Biochemist: The target is a DUF2442 domain-containing protein from Bacteroidales: MALFLYITKTDYLGGLSVKLTFNDGVERTLDFSSFFKKNSHPQYNKYAAPALFKKFKIEGSNIVLGKNWDLMFPVEQLHTGVLL

The starting design is a 77-residue minibinder: GLPKLDEKEVIKFLLKNLSREVLAKTTIEPIDDSEIKIKIDGKSVTLDRNTREITSDDDSKSGKEVVSVLKEYVKLQ

This is the structural model for those sequences.
Amino acid sequence: MALFLYITKTDYLGGLSVKLTFNDGVERTLDFSSFFKKNSHPQYNKYAAPALFKKFKIEGSNIVLGKNWDLMFPVEQLHTGVLL
Amino acid sequence: GLPKLDEKEVIKFLLKNLSREVLAKTTIEPIDDSEIKIKIDGKSVTLDRNTREITSDDDSKSGKEVVSVLKEYVKLQ
């Protein structure tokens, strides 16, 4: 079985912050406010509100906002610790 | 005309077929009810799910990879 990058633990820290632990032992604390400060669109701006943001889902170790996948962050980006 | 491409199926194909290097700098943004924007380090490639037109402002190796994967998806439909 080939080793793929995946999330082993997810901790919601409140606000727009999430701590992720990956299968290689790396831990990243991600503040999604940095993404929403640089990026804006009517279809996903609502996720800058913690009440909606905290409902994020993990799909194949990607972070997904919205049932229709309105905004998606690949696990590879999450692993870098930098939200673009 | 042709059926509108399904948003989630396009996204799944991108996740499966893009290299890890490209995915590390990619955010996927569905725009309006018919466009998917693939943002790559400040530039983007856009697929219109109705017309199947692909446009890009990214001539780098990464942008060309995204365009190529999207073209492959469209061809398979």

How does it sit?

Structural biologist: The binder's first two helices lie against the target's Trp69, Met72, Pro74 and Glu76. The following loop runs alongside the target's Asp70 to Met72 and reaches its His41, Gln43 and Tyr44. All structures and binding effects here come from computation, not measurement.

Biochemist: The binder's Leu15, in the first helix, rests on the target's Asn62, Met72 and Pro74, and its Ala24, in the second, on Glu76. Assume L15A+A24S is introduced. Is binding predicted to drop?

Structural biologist: Yes, and no reliable pose emerges. Shortening the leucine probably removes hydrophobic packing, though the serine may contribute. The starting design remains our reference.

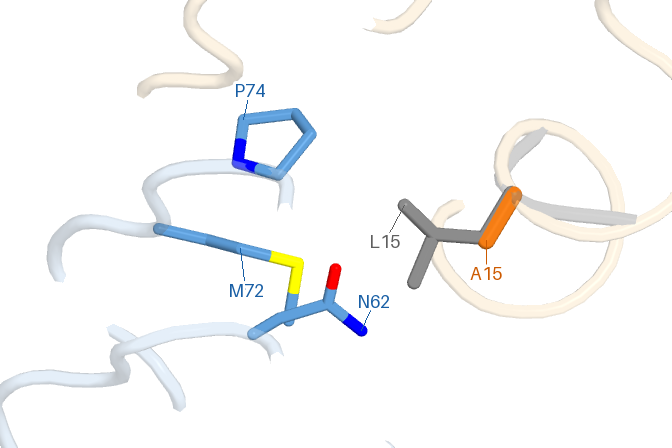
L15A, overlaid on the earlier pose, near the target's Asn62, Met72 and Pro74, with the old side chain gray, the new one orange and target residues blue. Throughout, dashed lines are the polar contacts of just the one model drawn; some don't hold up in repeat predictions, and the text doesn't count them.

Biochemist: The binder's loop residue Asp41 makes no lasting target contact. How does D41A affect the predicted favourability of binding?

Structural biologist: It goes up, and this variant becomes the reference. Alanine makes no lasting contact either, so the interface offers no explanation.

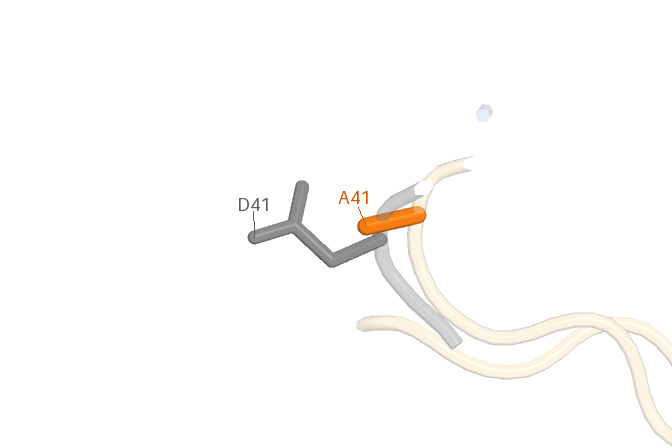
D41A, with no target residue close enough to draw.

Biochemist: In the binder's interface loop, Glu29 hydrogen-bonds to the target's Tyr44 and lies against it and Leu71, while Pro30 touches Trp69 and Asp70. Does E29Q+P30A retain, exceed or fall short of the reference's predicted binding?

Structural biologist: It far exceeds it, so both changes stay. Gln29 keeps the glutamate's contacts, and Ala30 forms a backbone-to-backbone hydrogen bond with the target's Asp70. Alanine has the amide hydrogen that proline lacks, which plausibly helps, although neither change is isolated. The binder's Glu7 now sits near Asp70, pairing like charges.

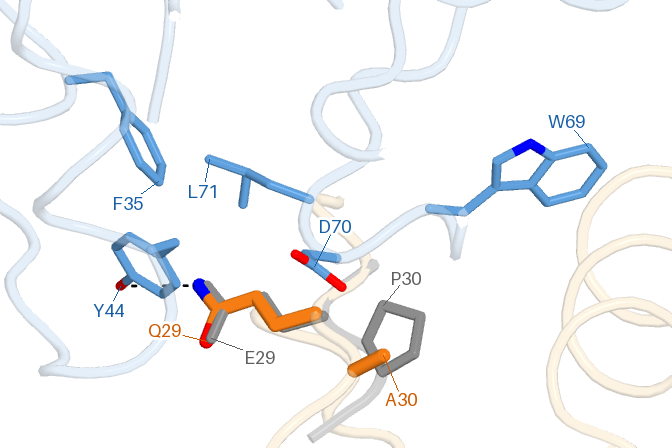
E29Q+P30A beside the target's Tyr44, Trp69, Asp70 and Leu71.

Biochemist: The binder's Leu15 and second-helix Leu23 both touch the target's Pro74, and Leu23 also meets Glu76. Is complex formation predicted to be favoured by L15F+L23E?

Structural biologist: It is strongly disfavoured, with no dependable pose. The ring may crowd the site, the new carboxylate may repel Glu76, or both.

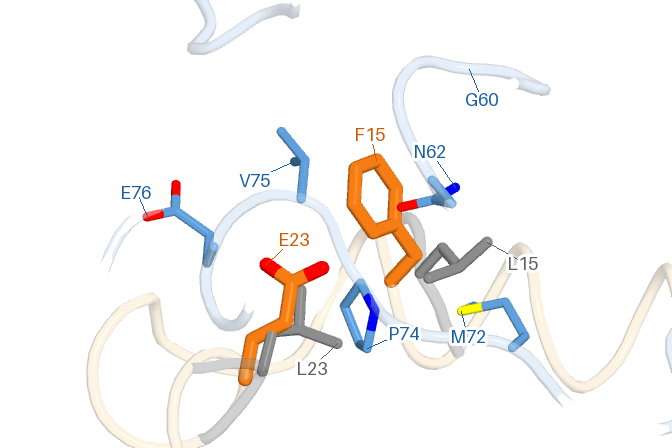
L15F+L23E near the target's Asn62, Met72, Pro74 and Glu76.

Biochemist: The binder's Ile11, in the first helix, leans on the target's Trp69 and Met72. How does I11M fare in the predictions?

Structural biologist: Worse than the reference. Methionine reaches the same partners, so the contacts don't explain it; perhaps its flexibility is a cost.

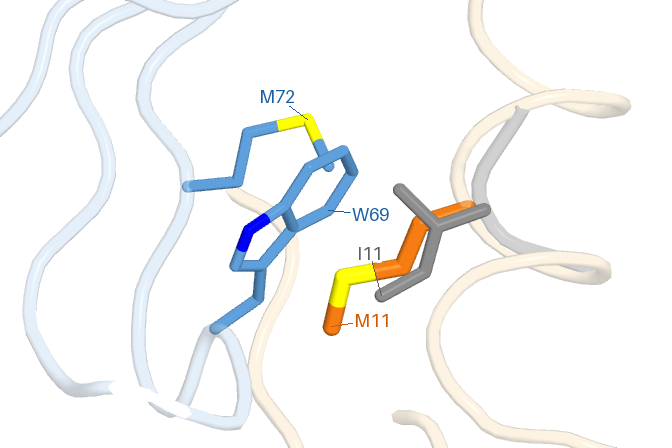
I11M against the target's Trp69 and Met72.

Biochemist: Suppose we introduce I11T+K75R, replacing that isoleucine and a third-helix lysine without stable target contacts. Is binding predicted to drop?

Structural biologist: No, it is predicted to stay about level, and the reference stands. Thr11 keeps both partners, Arg75 finds none, and the binder's Ile31 picks up the target's Tyr44. Threonine shares isoleucine's beta-branching, so shape may matter at position 11.

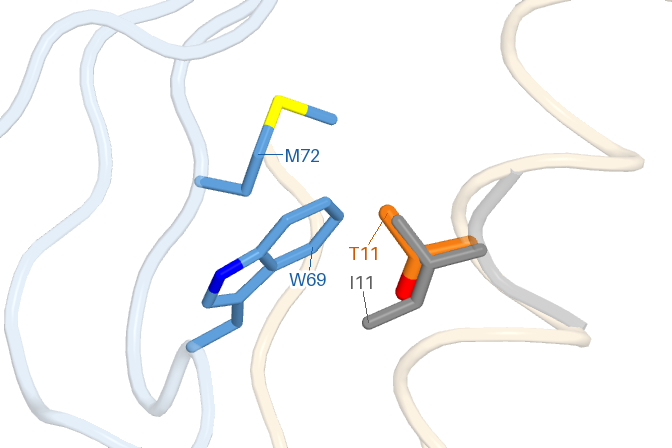
I11T against the target's Trp69 and Met72.

Biochemist: What does L15H do to the computed favourability of binding, given the leucine's packing on the target's Asn62, Met72 and Pro74?

Structural biologist: It goes down sharply. His15 hydrogen-bonds to Asn62 and still touches Met72 but loses Pro74, and the binder's Gln29 loses its bond to the target's Tyr44. A polar bond seems a poor substitute for nonpolar fit here.

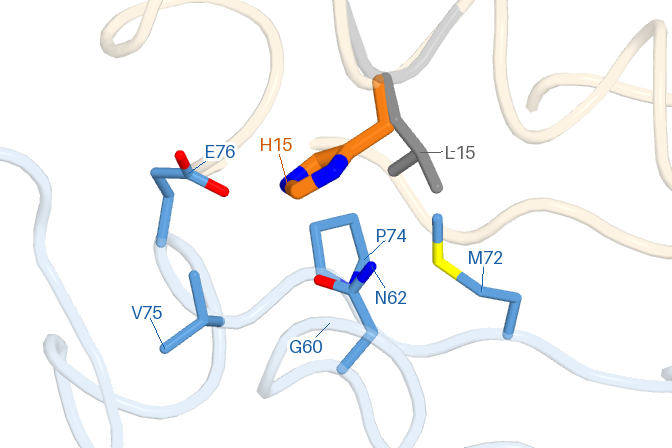
L15H among the target's Asn62, Met72 and Pro74.

Biochemist: At that same spot, does L15V match, exceed or fall short of the reference's predicted binding?

Structural biologist: It falls far short. Valine only grazes the target's Asn62 and Met72 and misses Pro74. It is hydrophobic but apparently too short.

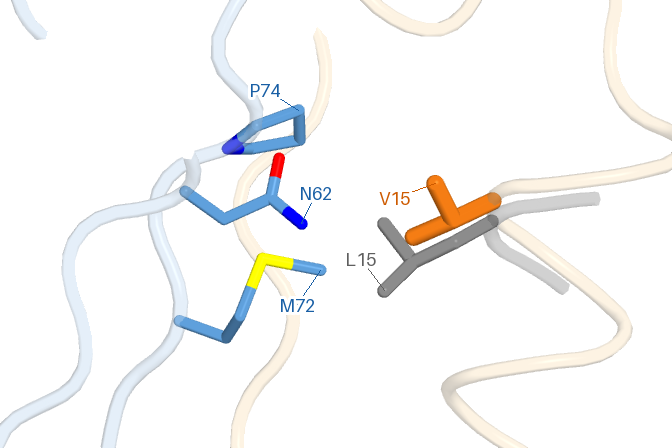
L15V facing the target's Asn62, Met72 and Pro74.

Biochemist: The binder's first-helix Glu7 lies near the target's Asp70, and its Gln29 bonds to Tyr44 and touches Leu71. Does E7R+Q29P favour or disfavour the modelled complex?

Structural biologist: It favours it, giving a new reference. Arg7 hydrogen-bonds to the backbone of the target's Asn68 and Trp69, while Pro29 simply rests on Tyr44. The binder's Thr27, Ile28 and Asp32 lose hydrogen bonds to the target's Gln77, Met72 and Gln43, respectively. Arginine's bonds and relief of charge repulsion may outweigh that, but proline could also help by stiffening the loop.

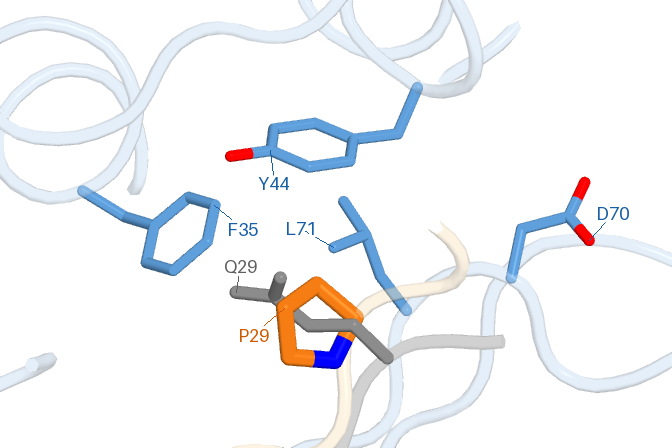
Q29P beside the target's Phe35, Tyr44, Asp70 and Leu71.

Biochemist: The binder's Leu23 contacts the target's Pro74 and Glu76, and its loop residue Ile31 contacts His41. How is L23V+I31Y predicted to fare?

Structural biologist: Much worse. Val23 keeps its partners and Tyr31 adds a backbone hydrogen bond with His41. However, the binder's Ile11 loses the target's Met72, and its Leu15 loses Asn62 and Pro74. Either change might be displacing the first helix.

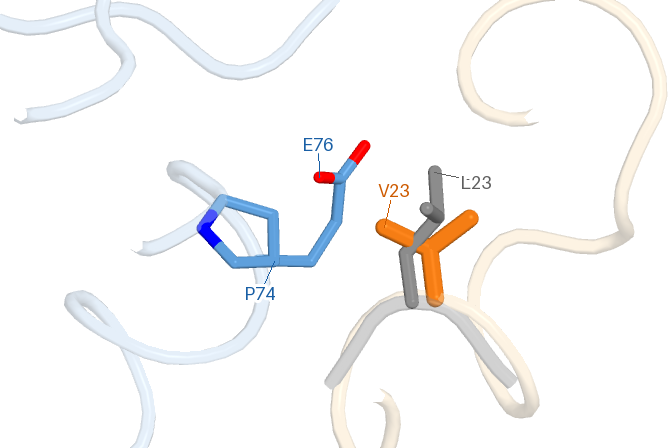
L23V beside the target's Pro74 and Glu76.

Biochemist: The binder's first-helix Lys8 bonds to the backbone of the target's Lys67 and lies along Asn68 and Trp69. With K8Y, is binding predicted to drop?

Structural biologist: Yes, steeply. Tyr8 keeps only Trp69, although the binder's Thr27 regains its bond to the target's Gln77. Lysine probably suits this loop because its flexible chain packs while its amine reaches a carbonyl.

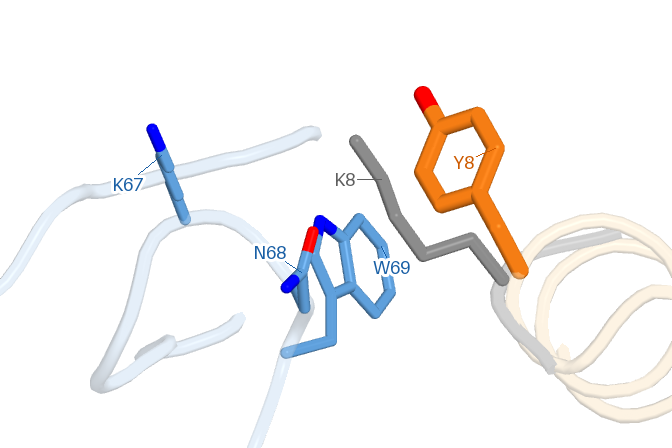
K8Y beside the target's Lys67, Asn68 and Trp69.

Biochemist: The binder's loop residue Thr27 just brushes the target's Phe35, Met72, Gln77 and Leu84. How does T27E affect predicted favourability?

Structural biologist: It goes down. Glu27 settles against Leu84. The binder's Leu15 and Ile31 gain the target's Trp69 and Gln43, but its Ile11, Leu23 and Pro29 lose Met72, Pro74 and Tyr44, respectively. A charge in these largely nonpolar surroundings may unsettle the fit.

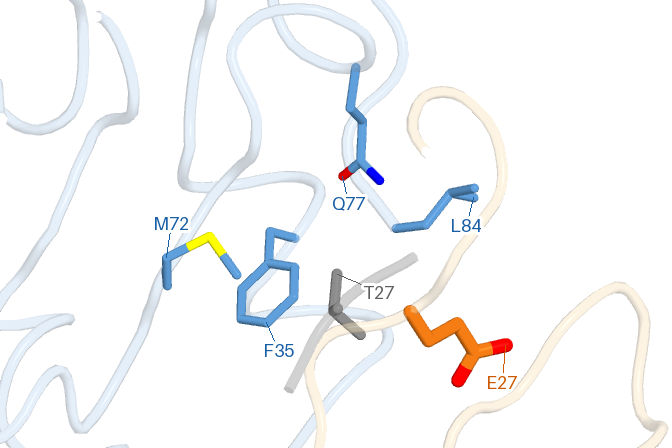
T27E near the target's Phe35, Met72, Gln77 and Leu84.

Biochemist: The binder's Ile31 sits against the target's His41. Does I31T retain, exceed or fall short of the reference's predicted binding?

Structural biologist: It roughly retains it, so we keep the reference. Threonine touches His41 too, suggesting this contact needn't be wholly hydrophobic.

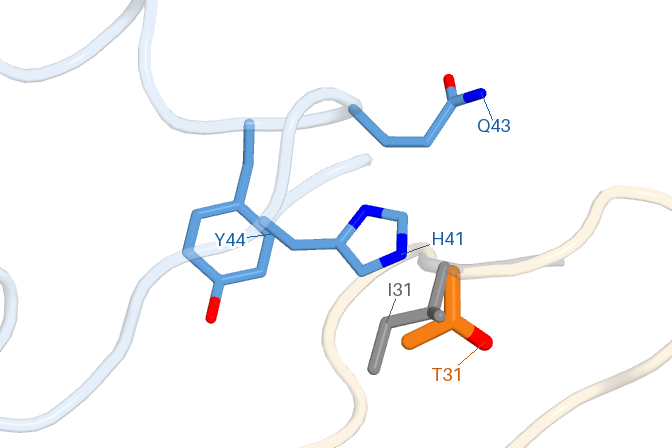
I31T near the target's His41, Gln43 and Tyr44.

Biochemist: The binder's Arg7 bonds to the target's backbone at Asn68 and Trp69, and its Leu15 spans Asn62, Met72 and Pro74. Is complex formation expected to be favoured by R7F+L15I?

Structural biologist: It is heavily disfavoured. Phe7 lies on Trp69 without arginine's bonds, and Ile15 keeps only Met72. Either loss could be responsible, and restored hydrogen bonds from the binder's Thr27 and Ile28 don't compensate.

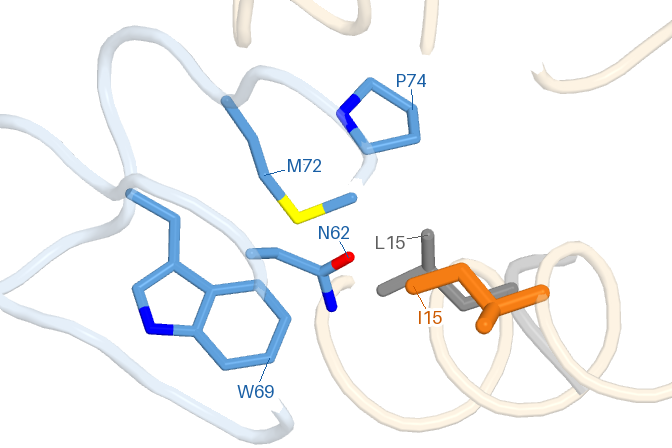
L15I near the target's Asn62, Trp69, Met72 and Pro74.

Biochemist: The binder's Pro29 touches only the target's Tyr44. How does P29F compare in the predictions?

Structural biologist: About equally, so proline stays. The ring also reaches the target's Phe35, Asn39 and Leu71, and the binder's Arg7 and Arg20 form salt bridges with Asp70 and Glu76. But Arg7 loses its bond to Trp69, and the binder's Ala30 and Ile31 pack less. Gains and losses seem to cancel.

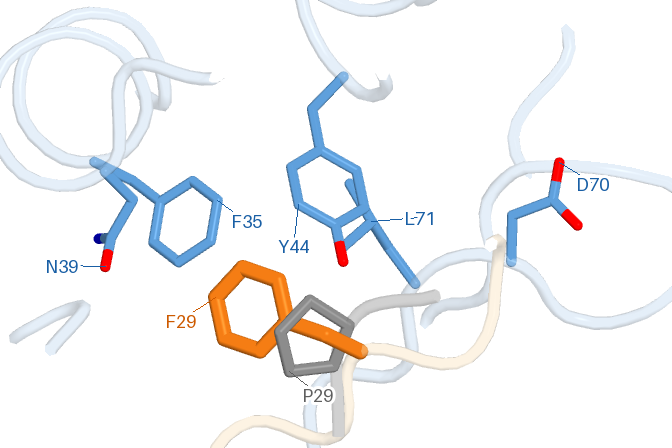
P29F among the target's Phe35, Asn39, Tyr44 and Leu71.

Biochemist: The binder's Ala30 pairs backbones with the target's Asp70, while Glu35, in its first strand, has no persistent target contact. Assume A30P+E35L. Is binding predicted to drop?

Structural biologist: Yes, greatly. Pro30 touches the target's Gln43, Tyr44 and Asp70 but loses the backbone bond, and Leu35 finds no partner. This fits the earlier gain when proline left, again implicating the amide hydrogen, though Leu35 could contribute.

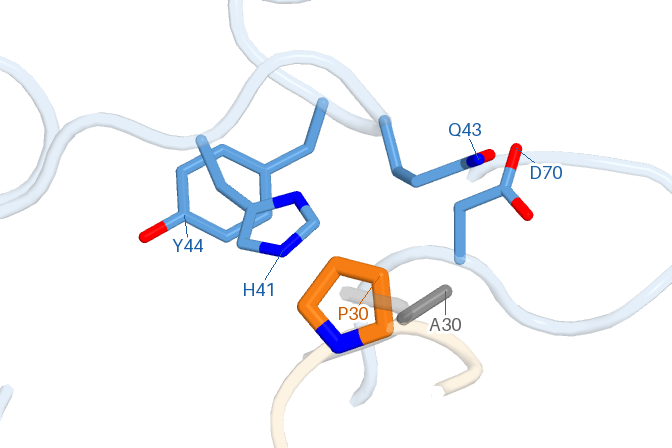
A30P near the target's His41, Gln43, Tyr44 and Asp70.

Biochemist: The binder's Leu15 and loop residue Ile28 both contact the target's Met72. How does L15I+I28L affect computed favourability?

Structural biologist: It falls a long way. Leu28 keeps Met72 and adds a backbone bond to it, but Ile15 again loses the target's Asn62 and Pro74, and the binder's Ala30 packs less. Isoleucine's branching may fit position 15 poorly, though that change is never tested alone.

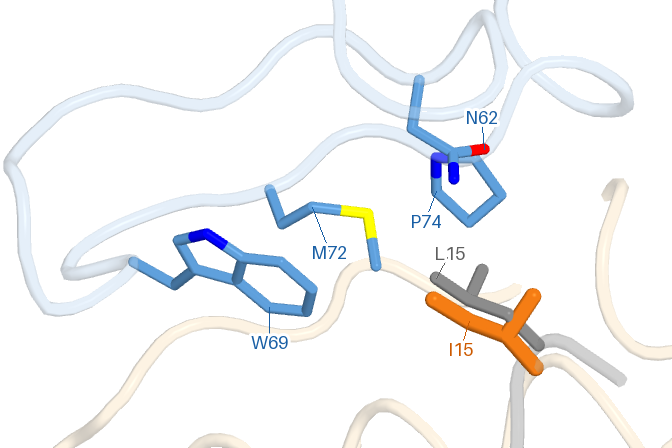
L15I beside the target's Asn62, Trp69, Met72 and Pro74.

Biochemist: Which design comes out best overall?

Structural biologist: The one carrying E7R+E29P+P30A+D41A, which has a confidently modelled interface and is predicted to bind far better than the start: GLPKLDRKEVIKFLLKNLSREVLAKTTIPAIDDSEIKIKIAGKSVTLDRNTREITSDDDSKSGKEVVSVLKEYVKLQ

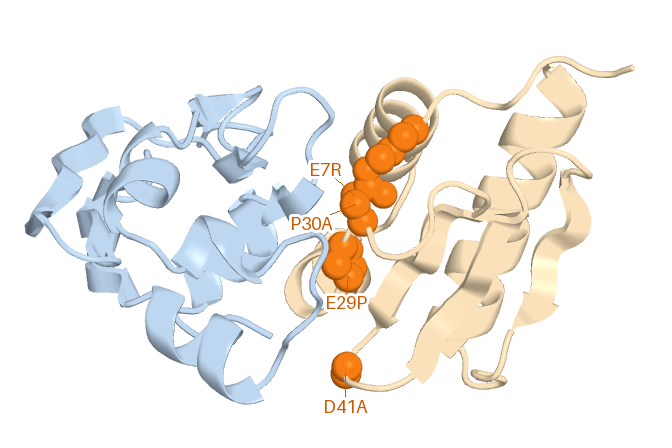
The final complex, with the target pale blue, the binder pale orange and side chains that differ from the start as orange spheres.

Biochemist: What does this target want from a binder?

Structural biologist: The predictions favour leucine at binder position 15, spanning the target's Asn62, Met72 and Pro74; every variant replacing it does worse. Around it they favour a beta-branched residue at 11, with Leu23 and Ile28 retained on Pro74 and Met72. They favour Arg7 and Lys8, long positive side chains that bond to the target's backbone from Lys67 to Trp69, and alanine at 30, whose backbone pairs with Asp70. Alanine at binder position 41 helps for no evident reason. Position 29 accepts proline or phenylalanine, and 31 isoleucine or threonine. They argue against tyrosine at 8, methionine at 11 and glutamate at 27 and, on evidence from combined changes only, against proline at 30 and acidic residues facing the target's Asp70 or Glu76.